# Side chains at the interface of a minibinder and a DUF2141 protein

The target is a DUF2141 domain-containing protein from Bacteroidales.

Target sequence: MKTLRMIGLFAALGLSVSLYGQSADVTVVVKGVREAKGKVMVAAGDKAKPQEMIGEMVAVTSTGDVVCVLKNVPVGKTNIYVYQDLNENFQLDMDEQHIPIEPCNTKEKVTIKDGENKFEIKLINVKEMMEKR

Starting binder: QSSLENSSPFQRVLFILKIKAVLKALGYKDVFDGDDEEDEDDLEIVNLQIGVEALGRFSERFENNGNPEEQIERLREAHKRYEIKLAERLAAQ

The predicted pose of the binder on its target:
Amino acid sequence: MKTLRMIGLFAALGLSVSLYGQSADVTVVVKGVREAKGKVMVAAGDKAKPQEMIGEMVAVTSTGDVVCVLKNVPVGKTNIYVYQDLNENFQLDMDEQHIPIEPCNTKEKVTIKDGENKFEIKLINVKEMMEKR
Amino acid sequence: QSSLENSSPFQRVLFILKIKAVLKALGYKDVFDGDDEEDEDDLEIVNLQIGVEALGRFSERFENNGNPEEQIERLREAHKRYEIKLAERLAAQ
Repeated sequence: MKTLRMIGLFAALGLSVSLYGQSADVTVVVKGVREAKGKVMVAAGDKAKPQEMIGEMVAVTSTGDVVCVLKNVPVGKTNIYVYQDLNENFQLDMDEQHIPIEPCNTKEKVTIKDGENKFEIKLINVKEMMEKR
Repeated sequence: QSSLENSSPFQRVLFILKIKAVLKALGYKDVFDGDDEEDEDDLEIVNLQIGVEALGRFSERFENNGNPEEQIERLREAHKRYEIKLAERLAAQ
């Protein structure tokens, strides 16, 4: 009578084992925005499965912090990537050596929990960091 | 789950992963949050595959653009290390 559904219910009710994927909202505070232009692009997911990444973009109207909320991010281990798309071409722009010229950063191996998730990621300028050595 | 439009622009973040390996080889490791060279079970194969491609391409680009020989040699040495590690990890599967 519902034994197979009881197995599904066991997984759905979380009876001691995470047998099904839950999702949660993830707040990403992108820090260090220097220019009030373009959009901040935020993506979360498995780098081996880029087509399954969950993303959001937020118009940048002031410097400092930009808050982005990703909806329905699977619970568990993931990676978070950000960049500021200054000219709104929907790409991370690069120089002729393919070094990024737009601010970006990563935060890998974070854990998404059921409930509240909040992470901070500071934008860096790769060309500036290479010059500082 | 995400719209097709949102998925497409966000695949571009993979370029950030390519530059991580290059910057690490050039000595800029401390610029990225969550850099964890000591993570031995982190799907090292995918990171090694990304790094092999990036380090090979960037060493060629730096050479063609006349960058300092020290930078070119750092990229070539890292490229070789990544190739060896990738071969070891694939053989261990």

All structures and binding changes described here are computed predictions, not experimental observations.

## The binder's first helix and its flanking loops

The first variant is V13R+N47E. In the starting design, our initial reference, Val13 on the first helix sits against target Ala43, Met53, Tyr81 and Tyr83, while Asn47 on the second helix hydrogen-bonds to target Lys47. The predicted call on the pair: worse. The variant cannot be placed reliably on the target. A long, charged arginine probably suits that largely nonpolar patch poorly, though the change at 47 may share the blame.

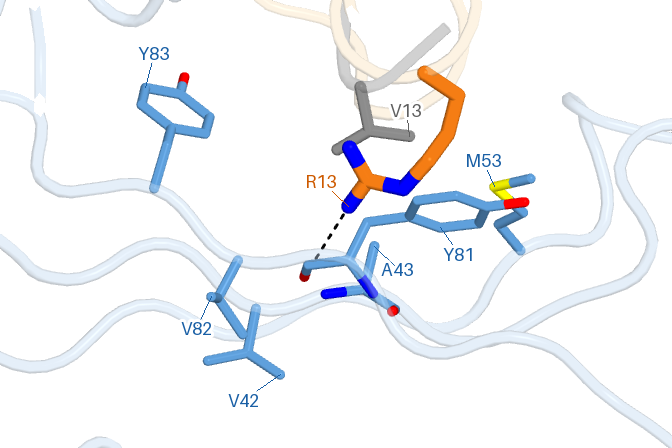
V13R near target Ala43, Met53, Tyr81 and Tyr83, with the old side chain gray, the new one orange and target residues blue. Only one of the repeated predictions is pictured each time, with dashes for its possible hydrogen bonds; only those that persist from model to model count as bonds in the text.

D33H changes a binder loop aspartate that only grazes target Asn105, Thr106 and Lys107. Set against the reference, this variant is predicted to be a weaker binder. Its position on the target is uncertain. Losing a negative charge near Lys107 could matter, but such light contact does not establish a cause.

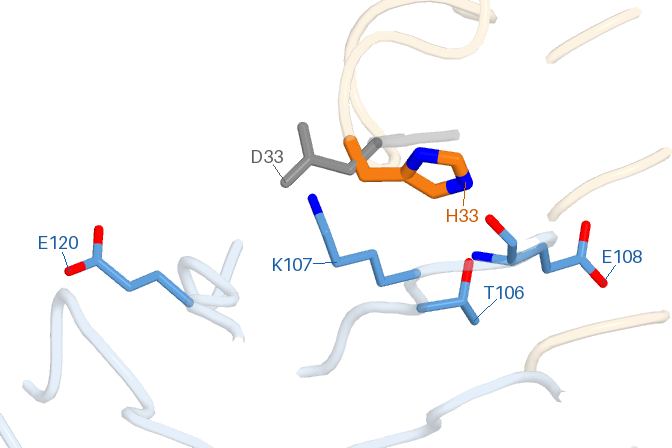
D33H beside target Thr106, Lys107, Glu108 and Glu120.

L23D replaces a first-helix leucine that rests on target Val126 and Met130. Once it is in the sequence, affinity is expected to be lower. No dependable complex emerges. Aspartate is shorter than leucine and costly to strip of water, so it is probably a poor partner for these greasy side chains.

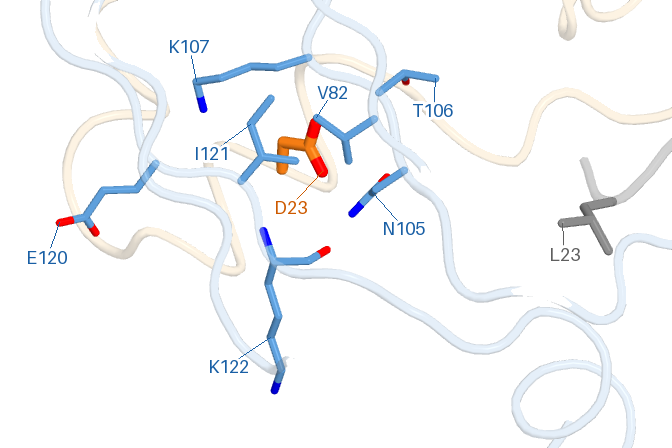
L23D, with the variant laid onto the reference pose, near target Val82, Asn105, Ile121 and Lys122.

Q1H alters the binder's first residue, which has no lasting contact with the target. With it, the modelled binder becomes neither tighter nor weaker. The histidine finds no steady partner either, as one might expect of a free chain end. A hydrogen bond from binder Tyr28 to the backbone of target Met130 disappears at no apparent cost, and the starting design remains the reference.

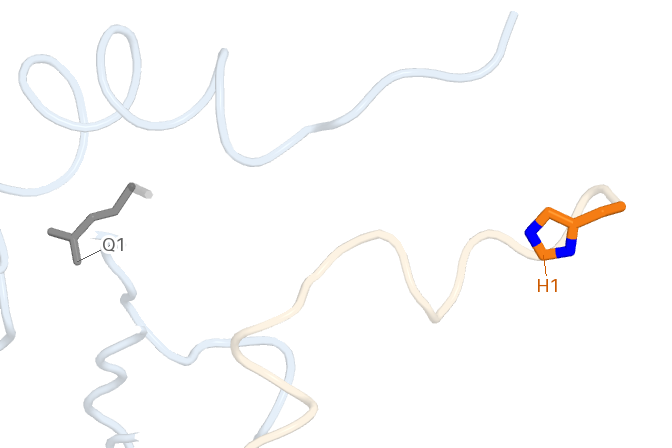
Q1H, with the old binder laid onto the new pose and no target residue close enough to draw.

## The loop facing target Met129 and Met130

Y28T+V31S changes two residues in the binder's loop. Tyr28 lies against target Met129, Met130 and Arg133 and makes the backbone bond just mentioned, while Val31 touches target Ile124 and Met129. The computed call: worse. There is no trustworthy structure to inspect, but both replacements are small and polar, and together they likely cover less of this hydrophobic surface.

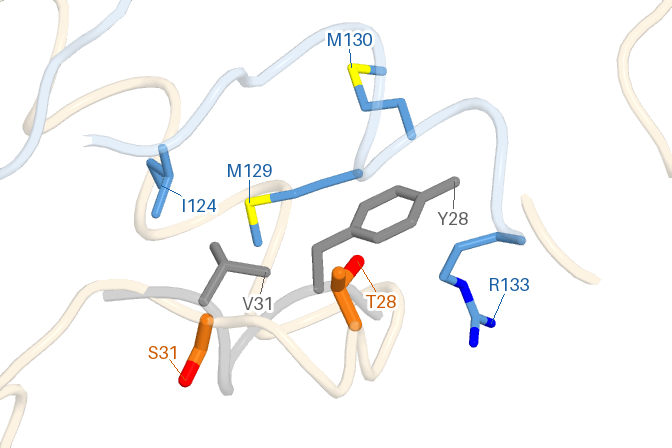
Y28T+V31S with target Ile124, Met129, Met130 and Arg133.

D30G removes a side chain in the same loop that has no steady target partner. Compared with the reference, the D30G variant is predicted to bind more strongly. Gly30 just brushes target Met129. Elsewhere, binder Ile16 leaves target Leu92, binder Val31 leaves target Ile124, and binder Tyr28 loses its hydrogen bond, so the contacts do not explain the gain. Glycine may allow a more comfortable turn, or shedding a charge may help this acidic loop. D30G is carried forward into the reference.

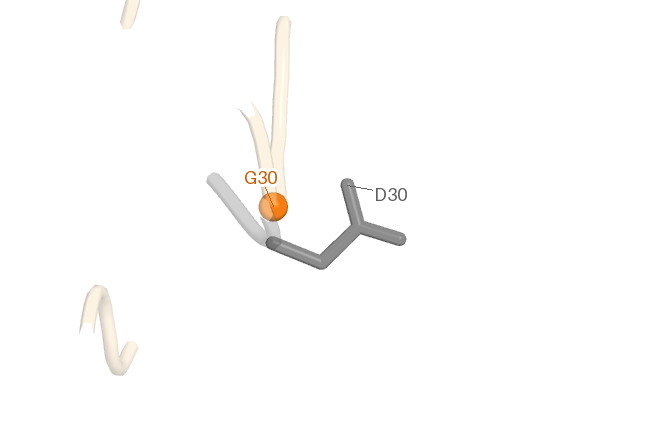
D30G, with no target residue near enough to be shown.

## The faces of the two helices

F10N+L23E makes two swaps along the first helix. Binder Phe10 touched the target in the starting design but has no steady contact in this reference, while Leu23 still meets target Val126 and Met130. With both swaps in the sequence, predicted affinity is far lower. The binding arrangement is unresolved. An acid at 23 again accompanies a loss, consistent with a need for nonpolar contact there, although Asn10 may contribute.

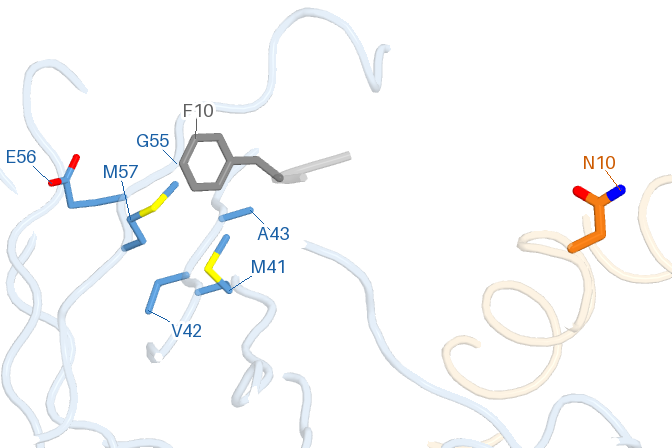
F10N, with the variant laid onto the reference pose, near target Met41, Gly55, Glu56 and Met57.

F15R+F58Y changes one phenylalanine on each binder helix. Phe15 contacts target Leu92, Met94 and Pro100, and Phe58 contacts target His98 and Ile99. Once the pair is introduced, the binder is predicted to become far tighter. Arg15 stays against Leu92 and Met94 and hydrogen-bonds to the Leu92 backbone. Tyr58 likewise stays against His98 and bonds to its backbone, and binder Val31 picks up target Val126. Both new side chains seem to suit this target loop by offering a carbon surface with a polar tip, though neither can be credited alone. Both join the reference.

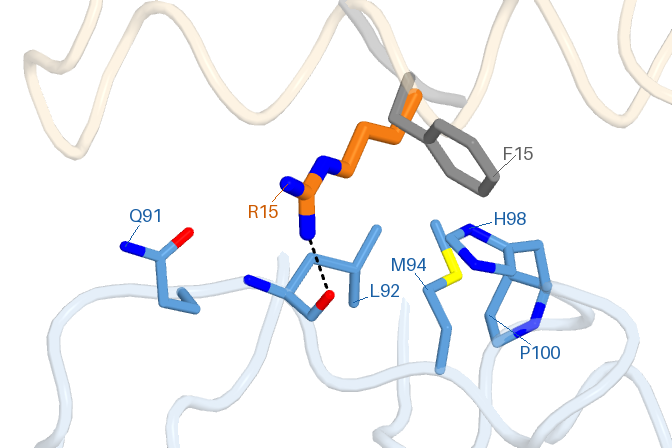
F15R among target Gln91, Leu92, Met94, His98 and Pro100.

P9M+I19H returns to the first helix. Binder Pro9 nestles against target Met41 and Phe90, with its backbone hydrogen-bonded to target Tyr83, and binder Ile19 lies on target Ile99 and Pro100. The predicted call: far worse. The new contacts cannot be read with confidence. Proline may set up the start of the helix, and histidine may be too polar to stand in for isoleucine, but the two effects cannot be separated.

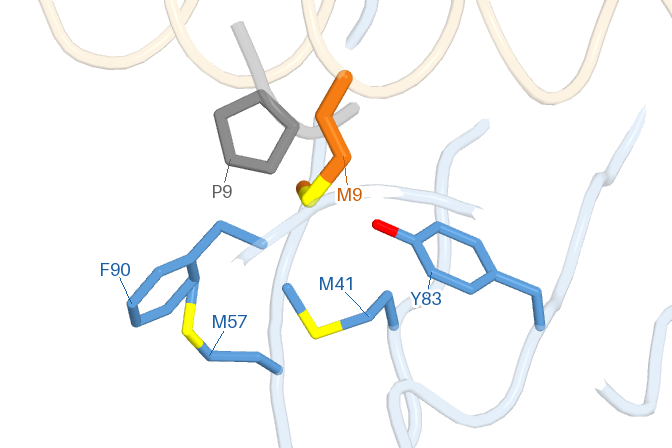
P9M beside target Met41, Met57, Tyr83 and Phe90.

## The binder's aromatic rings at 28 and 10

Y28R replaces the loop tyrosine, which in this reference leans on target Met130. Set against the reference, the variant is computed to be a far weaker binder. Arg28 contacts target Met129 and hydrogen-bonds to its backbone, but the binder shifts. Its Val31 and Phe32 both leave target Val126, and its Asn65 loses a bond to the backbone of target Glu96. The ring probably helps seat the loop, and a new hydrogen bond does not appear to make up for that.

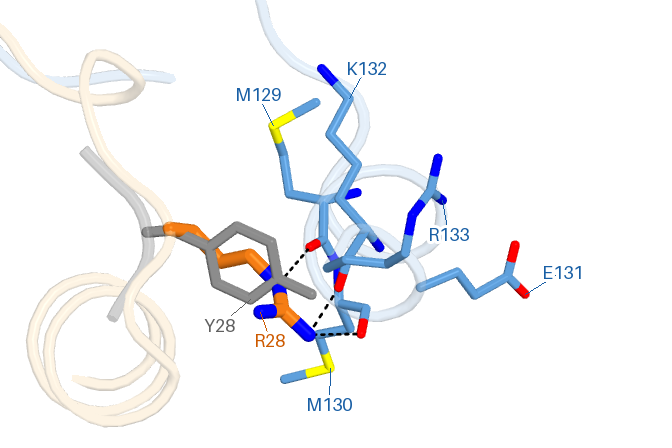
Y28R, with the old binder laid onto the new pose, near target Met129, Met130 and Arg133.

F10M+L23F exchanges hydrophobic residues for others of different shape. Binder Phe10 now lies along target Gly55, Glu56 and Met57, and Leu23 touches target Met130. Once these swaps are in place, affinity is expected to be far lower. Met10 sits by target Pro50 instead, while Phe23 reaches target Ile99, Val126 and Met130. The backbone of binder Lys29 gains a bond to target Arg133, and binder Val31 loses target Val126. Leaving the target strand may be the cost, or the larger ring at 23 may crowd the loop.

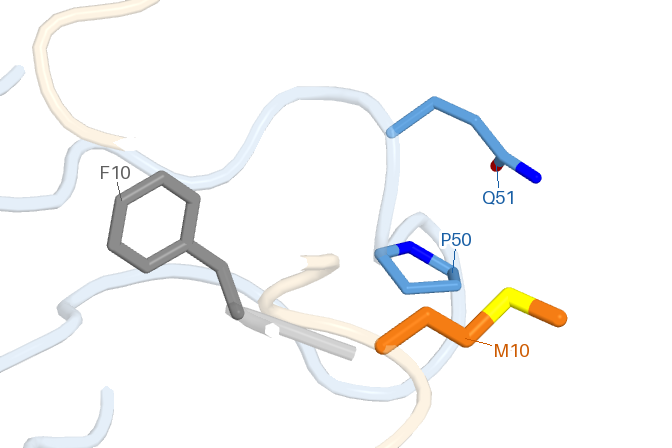
F10M, with the old binder laid onto the new pose, near target Pro50 and Gln51.

F10R changes only the phenylalanine lying on target Gly55, Glu56 and Met57. With this swap, the modelled binder becomes far weaker. Like methionine, the arginine ends up at target Pro50. The loss comes despite a new hydrogen bond from binder Arg12 to the backbone of target Phe90 and a salt bridge from binder Asp41 to target Lys109. I suspect a flat ring supplies packing that flexible or small side chains cannot, which also fits the methionine and asparagine variants.

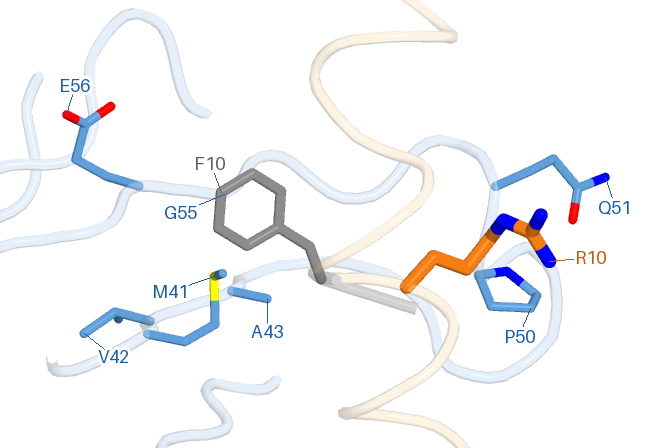
F10R with target Met41, Pro50, Gln51, Gly55 and Glu56.

## Target His98 and the contacts at Glu108 and Met130

K20E+Y58R alters both helices. Binder Lys20 hydrogen-bonds to target Thr106 and forms a salt bridge with target Glu108, while Tyr58 rests on target His98 and bonds to its backbone. The computed call: far worse. No reliable placement is found. Reversing the charge at 20 would set one acid beside another, and arginine at 58 may lack the rigid shape that positions tyrosine's hydroxyl.

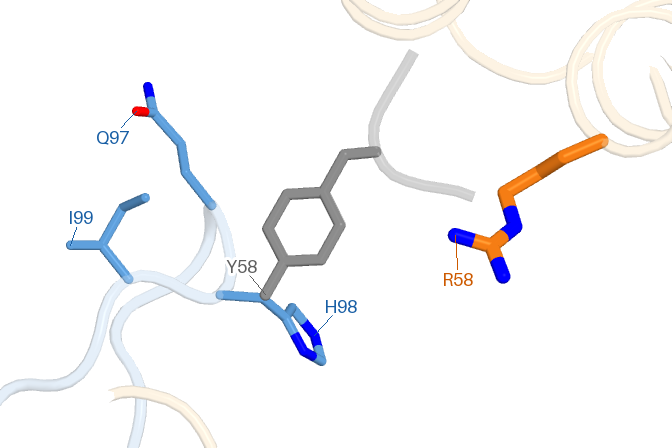
Y58R, with the variant laid onto the reference pose, near target Gln97, His98 and Ile99.

Y28M+Y58R replaces the binder tyrosines that touch target Met130 and His98, respectively. Relative to the reference, this variant is predicted to bind far more weakly. Its geometry is also in doubt. Arg58 is common to this loss and the previous one, which makes it a suspect, but removing the ring at 28 could be enough by itself.

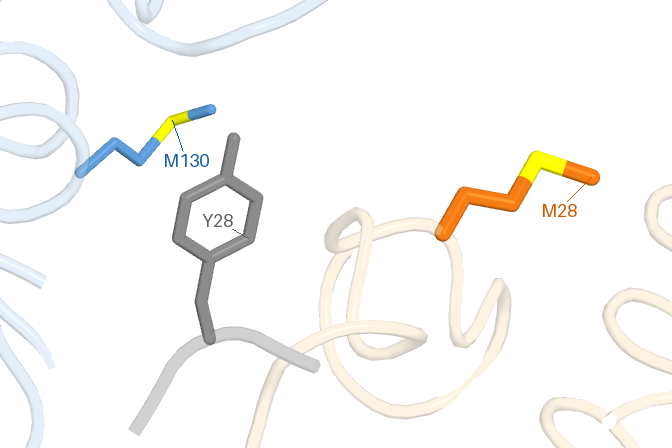
Y28M, with the variant laid onto the reference pose, beside target Met130.

R57E+R61V swaps two arginines a turn apart on the second helix. Binder Arg57 has no steady target contact, while Arg61 lies against target Gln97 and His98 and hydrogen-bonds to the latter. With both swaps in the sequence, predicted affinity is higher. Glu57 now touches His98 and supplies a hydrogen bond, and Val61 keeps the contact with Gln97 and His98. Binder Phe62 gains target Ile99, although binder Val31 loses target Val126. The pair seems to divide one long arginine's work between two shorter side chains, perhaps at less cost in flexibility. This variant becomes the reference.

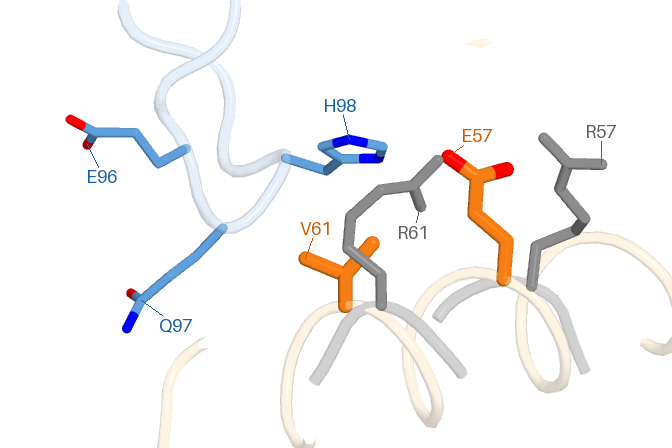
R57E+R61V beside target Glu96, Gln97 and His98.

## The patch around target Tyr81

V13L+Y28D changes binder Val13, which sits on target Met53 and Tyr81, and binder Tyr28, now against target Met130 and Arg133. Once the pair is introduced, the binder is expected to become far weaker. The complex is too uncertain to show new contacts. Leucine may overfill the space that valine occupies, while aspartate would put a charge by the methionine and remove the ring.

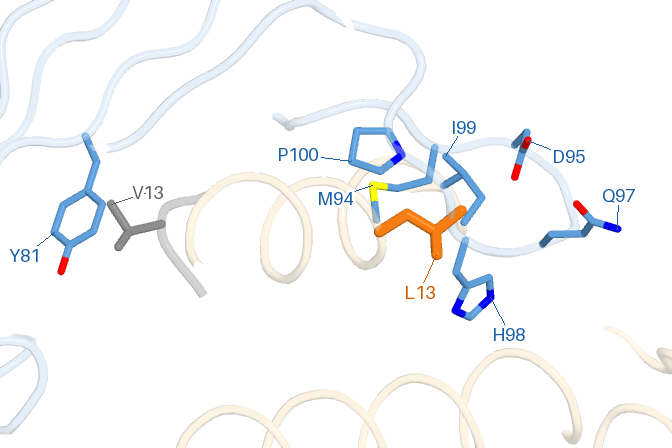
V13L, with the variant laid onto the reference pose, near target Tyr81, Met94, Ile99 and Pro100.

L17M replaces a first-helix leucine that lies against target Lys47 and Tyr81. The predicted call: far worse. Without a dependable structure, contacts cannot explain so large an effect from so mild a swap. Leucine's branched shape may matter here as much as its hydrophobicity.

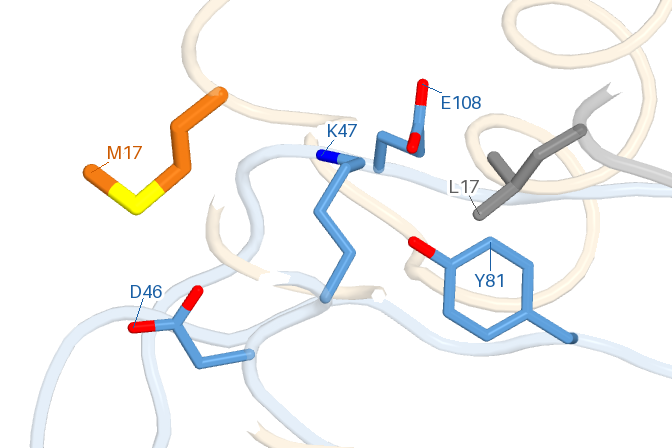
L17M, with the variant laid onto the reference pose, near target Asp46, Lys47, Tyr81 and Glu108.

## The interface as a whole

The best design of the series is D30G+F15R+F58Y+R57E+R61V. It is predicted to bind far better than the start, and its interface is modelled with confidence.

Final binder: QSSLENSSPFQRVLRILKIKAVLKALGYKGVFDGDDEEDEDDLEIVNLQIGVEALGEYSEVFENNGNPEEQIERLREAHKRYEIKLAERLAAQ

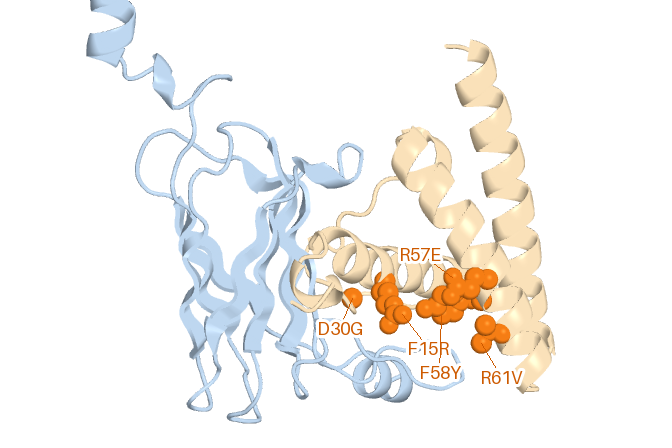
The final complex, with the target pale blue, the binder pale orange and side chains that differ from the start as orange spheres.

The predictions favor a first helix with a closely fitted nonpolar face: a ring at 10, valine at 13 and leucine at 17 by target Tyr81, and leucine at 23 on target Met130. They also favor keeping binder Pro9, Ile19 and Lys20, the last paired with target Glu108. Single swaps support positions 10, 17 and 23, while the others rest on paired changes. The partners of Phe10 vary between models, and in the final one they are target Lys47, Pro50 and Met53.

In the binder's loop, the preferred residues are tyrosine at 28, glycine at 30 and aspartate at 33, which in the final model hydrogen-bonds to target Asn105. Along the target loop from Leu92 to His98, the predictions favor side chains that both pack and hydrogen-bond: binder Arg15 together with Tyr58, and Glu57 accompanied by a compact Val61.

They argue against charges on the nonpolar contacts at binder positions 13 and 23, an acid at 20, and the loss of the rings at 10, 28 and probably 58. Even an exchange of one hydrophobic residue for another deserves caution, and a new hydrogen bond is unlikely to pay if the surrounding packing is given up to make it.